The binder covered an acidic surface of RraB, a ribonuclease E inhibitor from Sphingomonas, where a helix lay beside the exposed edge of a β-sheet.

Target sequence: MPNQPNTPIDEARFEAEWEQDQELLAQLAANGDVATIARTVDVSFIGREQALEVLAEAAEDLGFEFGQFVPDEDAEEEGQWRLDLDIVQTIEPEAVKALTRKCLEIEATYSGVEYDGWGCMATTGAND

Starting minibinder, 63 residues: SIPILEFDFIGKTPEEMEEEFRKRIKEFKKKNPGKKPIIIINLSENLYYQSSGLRESFFKYLQ

Predicted complex (target, then binder):
Amino acid sequence: MPNQPNTPIDEARFEAEWEQDQELLAQLAANGDVATIARTVDVSFIGREQALEVLAEAAEDLGFEFGQFVPDEDAEEEGQWRLDLDIVQTIEPEAVKALTRKCLEIEATYSGVEYDGWGCMATTGAND
Amino acid sequence: SIPILEFDFIGKTPEEMEEEFRKRIKEFKKKNPGKKPIIIINLSENLYYQSSGLRESFFKYLQ
């Protein structure tokens, strides 16, 4: 297996993402989301097609399922693509923090790949 | 504070959703270069939340 070096993530970037994560979690909670219920969480990466193809091929080994892989038609940058990957997990604060760190580690590891946030459907537990 | 964009797509066709989404995202980027909003999308019977950057990804959650 290739050596996964201990490439440090940019901790300032992590803190900025975590701040946005906390606001997203607050909005979900205000809607009545039950953070302890597992749901599909999608994470998004942007980059050139060839760079994202490398990540897409590794996605299952990284713990994700394929979501979608499309051109980013609204990007200012020509040739930008978007790869969405899915994972089933809770959105408890520590789970989200770990997910964000993992995604930033992917960004640091895969040349030409940039992490671009996550999303999910609100999950209230009332017969979703 | 972190900007929030909310969309009400109840009763909208996919074409109407796409048109409004792209229009408002384009306006947001023009007025707020480099900023990433929280996006909240009201679909049919549930709400989709994302932290930014996603385009039409919410369509995969439609019934």
């Amino acid at each position: 297996m290739p050596n996964q070096p201990n490439t440090p993530i940019d901790e300032a970037r992590f803190e900025a993402e975590w701040e946005q994560d906390q606001e997203l979690l607050a909005q979900l909670a205000a809607n009545g989301d039950v953070a302890t219920i597992a749901r599909t969480v999608d994470v998004s990466f942007i980059g050139r097609e060839q760079a994202l193809e490398v990540l897409a091929e590794a996605a299952e080994d990284l713990g994700f399922e394929f979501g979608q892989f499309v051109p980013d038609e609204d990007a200012e940058e020509e040739g930008q693509w978007r790869l969405d990957l899915d994972i089933v997990q809770t959105i408890e604060p520590e789970a989200v923090k770990a997910l964000t760190r993992k995604c930033l580690e992917i960004e640091a590891t895969y040349s030409g790949v940039e992490y671009d946030g996550w999303g999910c459907m609100a999950t209230t537990g009332a017969n979703d | 504070s972190i900007p929030i964009l909310e969309f009400d797509f109840i009763g909208k066709t996919p074409e109407e959703m796409e048109e409004e989404f792209r229009k408002r995202i384009k306006e947001f980027k023009k007025k707020n270069p480099g900023k990433k909003p929280i996006i909240i999308i009201n679909l049919s019977e549930n709400l989709y939340y994302q932290s930014s950057g996603l385009r039409e990804s919410f369509f995969k959650y439609l019934q």

The binder's third strand paired with the target's edge around Trp118 and Cys120, its other strands leaned against the helix, and its tail crossed the sheet near target Asp42 and Asp86. All complexes were modeled, so every structure and binding outcome here was predicted rather than measured.

Each mutant was made from, and compared with, the best design so far, called the parent sequence. Throughout, swapped residues are the binder's and their contact partners are the target's.

## Mutant 1

Gln50→Leu + Ser52→Asp changed two third-strand residues. Gln50 had grazed Leu24, Trp118 and Gly119, and Ser52 had brushed Gln20 and Asp116. The mutant scored far above the start and became the parent sequence.

The pose shifted: Leu50 packed against Leu24, Gln27 and Leu28, and the backbones of Leu50 and Asp52 paired with Cys120 and Trp118, respectively. Covering the helix's leucines plausibly outweighed placing Asp52 near acidic Glu17 and Asp21, although neither swap was tested alone.

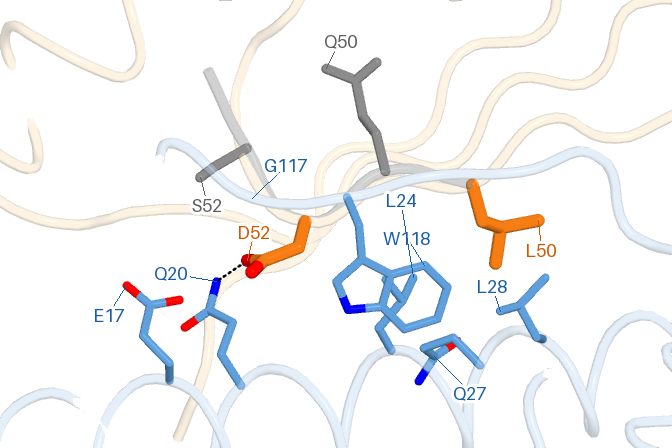
Gln50→Leu + Ser52→Asp near Gln20, Leu24, Leu28 and Trp118, with old side chains gray, new ones orange and target residues blue. In every panel, a dashed line is a polar contact in that particular model; the discussion ignores those that don't recur across predictions.

## Mutant 2

In Leu47→Gly + Tyr48→Val + Glu56→Lys, the leucine had touched Met121, the tyrosine Asn31 and Ala122, and the glutamate had sat near Asp74. The combination was expected to enhance affinity and was carried forward. Val48 kept the backbone bond to Ala122, Gly47 only skimmed Met121, and Lys56 formed salt bridges with Glu73 and Asp74. Turning repulsion into attraction probably contributed.

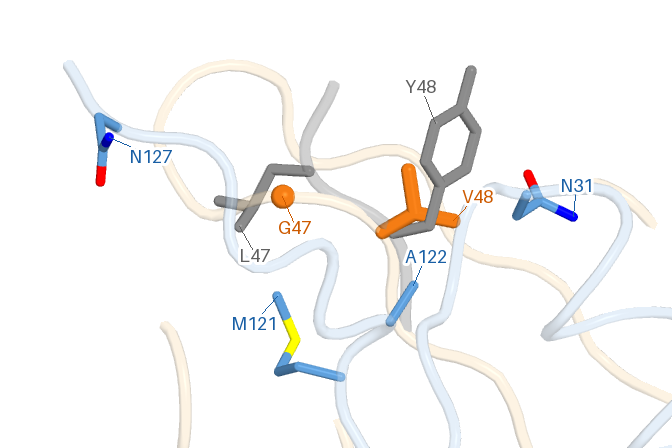
Leu47→Gly + Tyr48→Val beside target Asn31, Met121 and Ala122.

## Mutant 3

Arg22→Ile + Lys29→Arg altered the binder's helix, where Arg22 had grazed Asp74 and Lys29 had hydrogen-bonded to its backbone. The pair was predicted to be neutral, and the parent sequence stayed. Both new residues reproduced the old contacts.

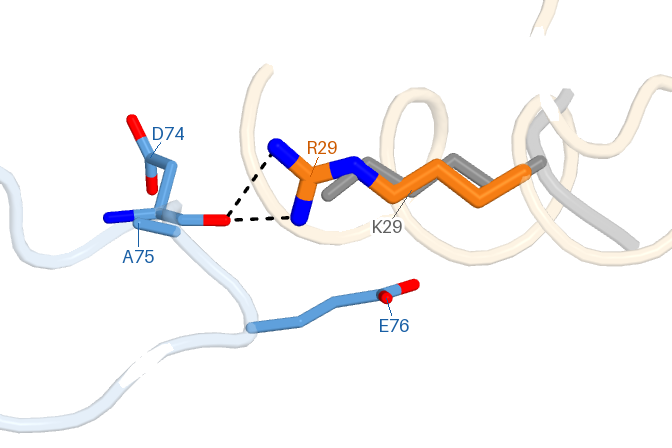
Lys29→Arg near target Asp74, Ala75 and Glu76.

## Mutant 4

Next came Lys36→Arg + Tyr49→Met + Tyr61→Gln. Loop residue Lys36 had bridged to Glu17, and Tyr61 had touched Met121. Third-strand Tyr49 had hydrogen-bonded to Asp42 while lying across Gly119, Cys120 and Met121. This mutant scored below the parent sequence and was dropped. Arg36 added a salt bridge to Asp116, but Met49 retained only Met121 and Gln61 made no lasting contact. The lost tyrosine contacts likely outweighed the gain.

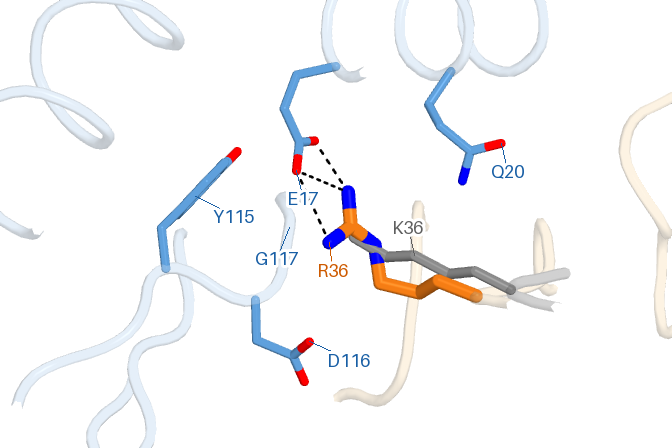
Lys36→Arg near target Glu17, Gln20 and Asp116.

## Mutant 5

Ile2→Met + Ile40→Val + Lys60→Tyr replaced isoleucines resting on the target helix and a tail lysine paired with Asp86. It scored about level with the parent sequence, which was retained. Met2 still touched Gln20 and Glu23, Val40 lost Gln27, and Tyr60 settled against Gly67, Gln68 and Asp84, perhaps offsetting the losses.

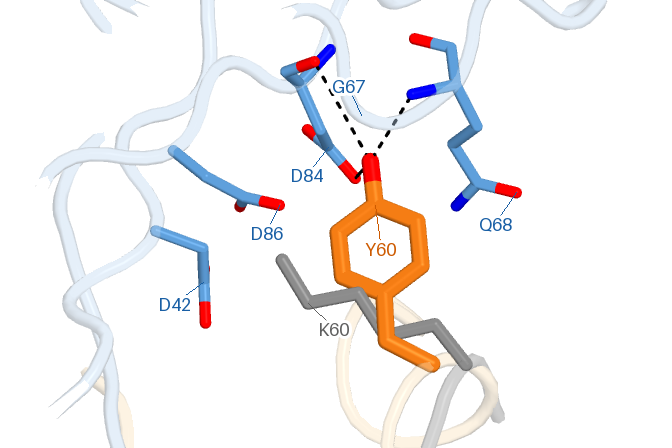
Lys60→Tyr among target Gly67, Gln68, Asp84 and Asp86.

## Mutant 6

Before Pro37→Gln + Tyr49→Phe + Lys60→Gly, the proline had brushed Gln20, the tyrosine had bonded to Asp42, and the lysine to Asp86. The set was predicted to be strongly deleterious and was discarded. Phe49 still covered the sheet edge but lacked the hydroxyl for Asp42, while Gln37 and Gly60 found no stable partners. Losing both bonds to aspartates was a plausible cause.

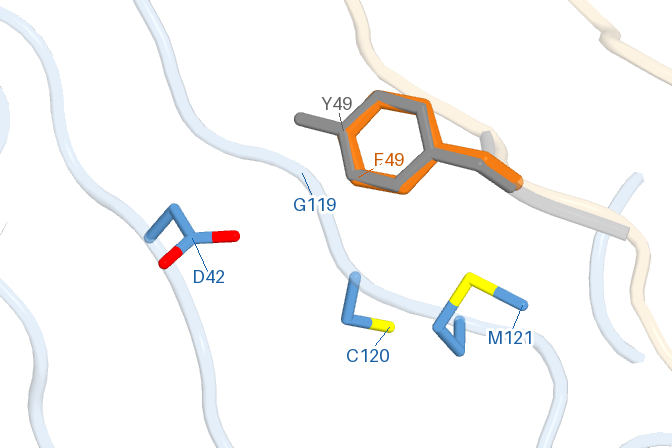
Tyr49→Phe with target Asp42, Gly119, Cys120 and Met121.

## Mutant 7

Ile40→Phe + Asp52→Ser + Lys60→His changed Ile40, which had touched Gln27; Asp52, which had met Gln20, Leu24, Gly117 and Trp118; and Asp86's partner. These swaps were expected to reduce affinity and were not kept. Phe40 contacted Asn31 and His60 hydrogen-bonded to Asp86, but Ser52 preserved only the backbone pairing with Trp118, which may have loosened the strand's end.

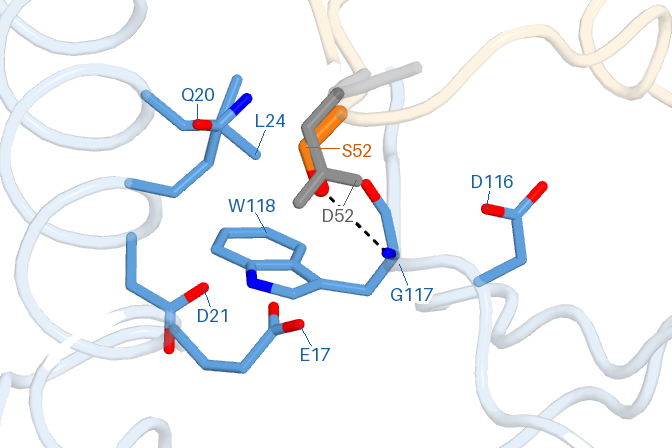
Asp52→Ser near target Gln20, Leu24, Gly117 and Trp118.

## Mutant 8

In Ile2→Val + Val48→Thr + Lys56→Arg, the outgoing residues had contacted the target helix, Ala122's backbone and the acidic loop, respectively. Predicted affinity was essentially unchanged, so the parent sequence stood. Most contacts survived these conservative swaps, though Arg56 bridged only to Asp74.

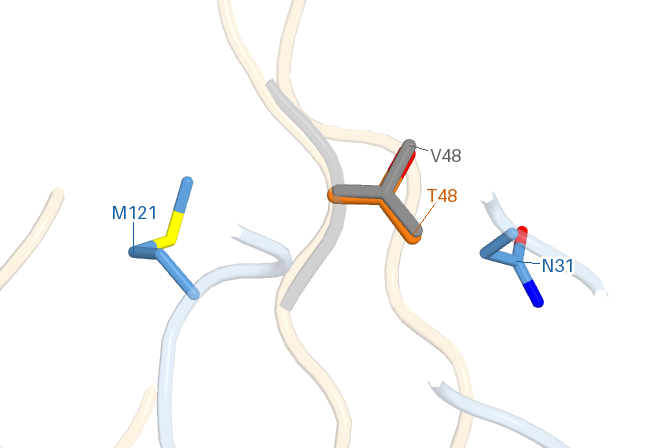
Val48→Thr beside target Asn31 and Met121.

## Mutant 9

Pro37→Ser + Val48→Glu + Asp52→Ala replaced the proline near Gln20 and the strand residues paired with Ala122 and Trp118. The mutant scored far below the parent sequence and was set aside. It adopted a different pose without either pairing, and Ala52 lay against Met121. Changing both ends of the strand may have upset its alignment.

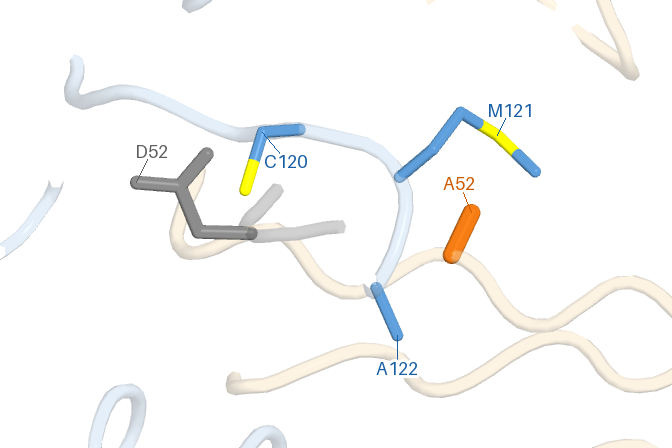
Asp52→Ala near target Cys120, Met121 and Ala122, with the earlier binder overlaid on the mutant's pose.

## Mutant 10

Gly47→Leu + Leu50→Asn exchanged a glycine skimming Met121 and a leucine nestled against Gln27, Leu28 and Asn31. The pair was expected to reduce affinity sharply and was dropped. Leu47 touched Cys120 and Met121, but the pose shifted, Asn50 paired with Trp118 instead of Cys120, and binder Val48 lost Ala122. Polar asparagine probably suited the helix's nonpolar patch poorly.

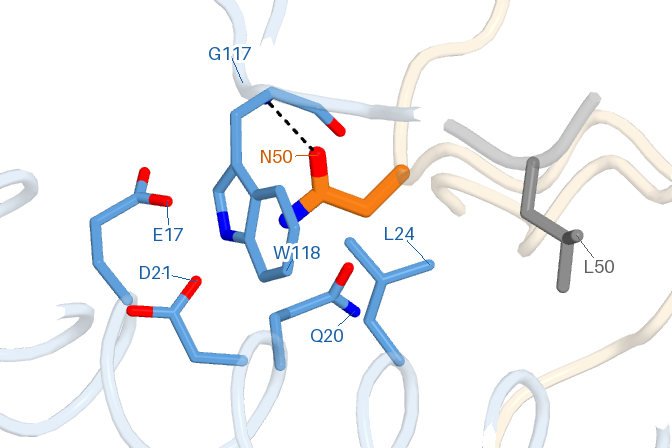
Leu50→Asn near target Leu24 and Trp118, with the earlier binder overlaid on the mutant's pose.

## Mutant 11

Ile40→Thr + Tyr49→Gln changed the second-strand contact with Gln27 and the ring spanning Asp42 and the sheet edge. Predicted to be highly deleterious, it was not adopted. The binder could not be placed reliably, so no new contacts could be read, and lost packing remained only a possible explanation.

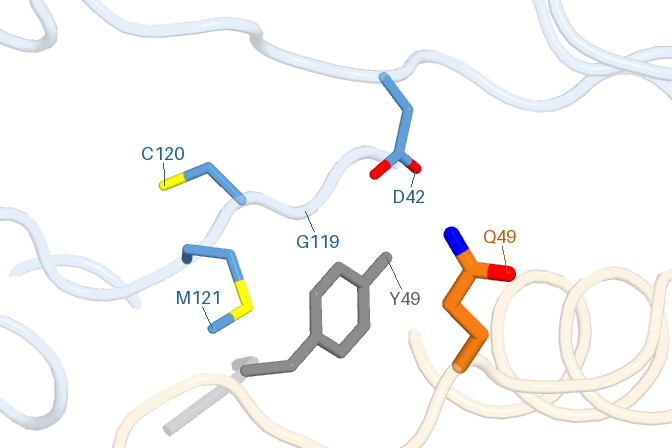
Tyr49→Gln near target Asp42 and Met121, with the mutant superimposed on the earlier design's pose.

## Mutant 12

Val48→Thr + Tyr49→Leu altered strand neighbors bonded to Ala122 and Asp42, respectively. It scored below the parent sequence, which remained. Thr48 held its backbone bond, whereas Leu49 touched Cys120 and Met121 but lost Asp42 and Gly119. Because mutant 8 had tolerated Thr48, the tyrosine swap was the likelier cause.

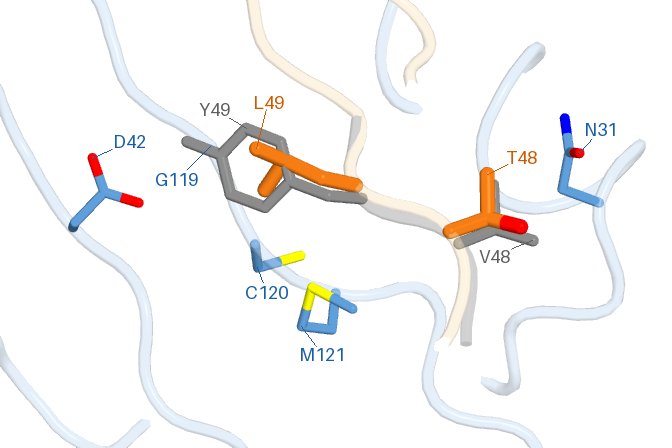
Val48→Thr + Tyr49→Leu with target Asn31, Asp42, Cys120 and Met121.

## Mutant 13

Lys36→Tyr + Arg55→Tyr replaced loop residues salt-bridged to Glu17 and Asp42, respectively. The swaps were predicted to be neutral and were not carried forward. Both bridges vanished, but Tyr36 kept a backbone bond to Gln20. Tyr55 lay against Ser44, Arg82, Gly117 and Trp118 and added a bond to Gly119's backbone, possibly compensating.

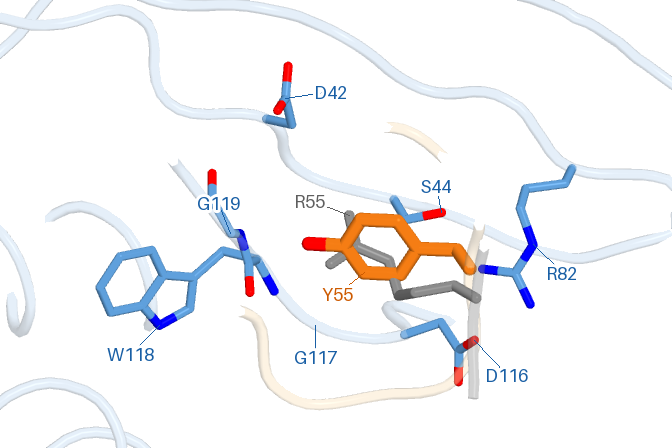
Arg55→Tyr among target Asp42, Ser44, Arg82 and Trp118.

## Mutant 14

Arg22→Lys + Ser51→Phe involved two light contacts, the arginine's with Asp74 and the serine's with Leu24, Trp118 and Gly119. The pair was predicted to be beneficial and gave the new parent sequence. Lys22 had no persistent partner and Phe51 merely grazed the same residues, so their contacts did not explain the gain. Elsewhere, binder Lys29 gained a salt bridge to Asp74 and binder Lys36 reached Asp116, while some packing was lost.

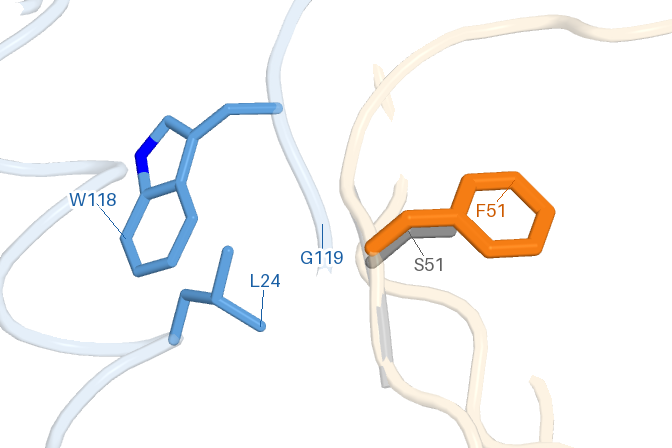
Ser51→Phe near target Leu24, Trp118 and Gly119.

## Mutant 15

In Tyr49→His + Phe59→Trp, the tyrosine had bonded to Asp42 and the tail phenylalanine had rested on Val70. A large reduction in affinity was expected, and the parent sequence stayed. His49 lost Asp42 and Gly119, and Trp59 held no consistent contact. Histidine was perhaps too short to reach the aspartate, but either swap could have contributed.

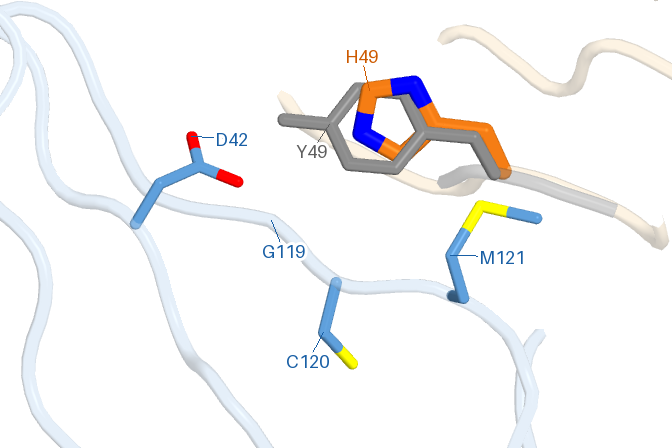
Tyr49→His beside target Asp42, Gly119, Cys120 and Met121.

## Mutant 16

Ile40→Thr + Tyr49→Phe again changed the partners of Gln27 and Asp42. The mutant scored far below the parent sequence and was discarded. Thr40 only brushed Asn31, and Phe49 kept its packing without the Asp42 bond. This fitted a role for the hydroxyl, though the threonine's share was unresolved.

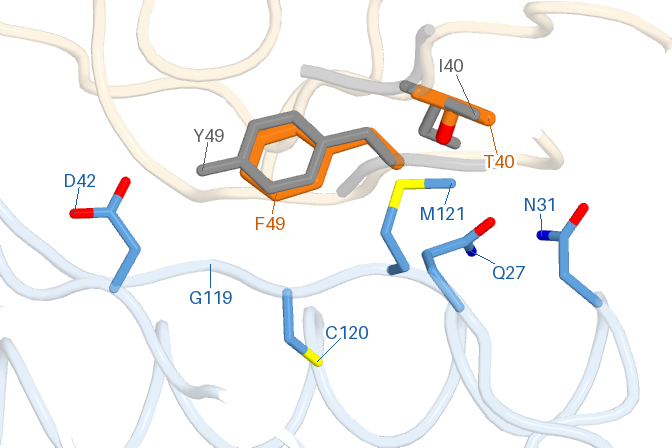
Ile40→Thr + Tyr49→Phe near target Gln27, Asn31, Asp42 and Met121.

## The resulting design

Mutant 14 was the overall best and scored far above the start. It carried Arg22→Lys + Leu47→Gly + Tyr48→Val + Gln50→Leu + Ser51→Phe + Ser52→Asp + Glu56→Lys.

Final sequence: SIPILEFDFIGKTPEEMEEEFKKRIKEFKKKNPGKKPIIIINLSENGVYLFDGLRKSFFKYLQ

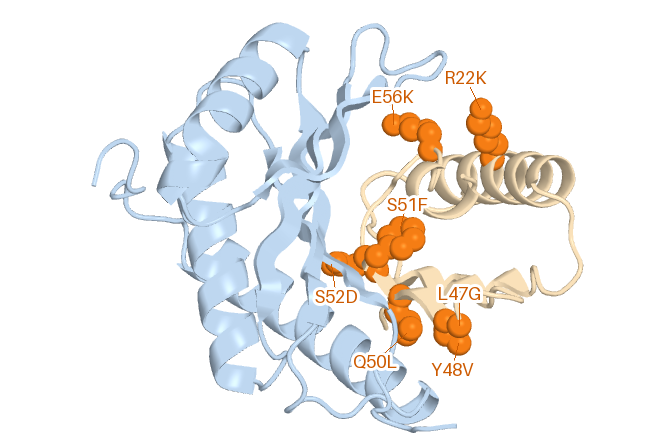
The final complex, with the target pale blue, the binder pale orange and side chains differing from the start as orange spheres.

The predictions favored a binder strand whose positions 48, 50 and 52 paired with the backbones of target Ala122, Cys120 and Trp118. Along it, they preferred tyrosine at 49 to cover the sheet edge and reach Asp42, leucine at 50 against the helix, aspartate at 52, and valine or threonine at 48. Around it, they favored nonpolar residues at 2, 4, 38 and 40 on the helix, and basic residues at 29, 36, 55, 56 and 60 facing target acids, although tyrosine was tolerated at 36, 55 and 60.

Since swaps always came in groups, these preferences remained inferences. The changes to avoid were those found in mutants that scored lower: any replacement tried for Tyr49 or Asp52 and, less certainly, asparagine at 50, glutamate at 48, threonine at 40 or glycine at 60.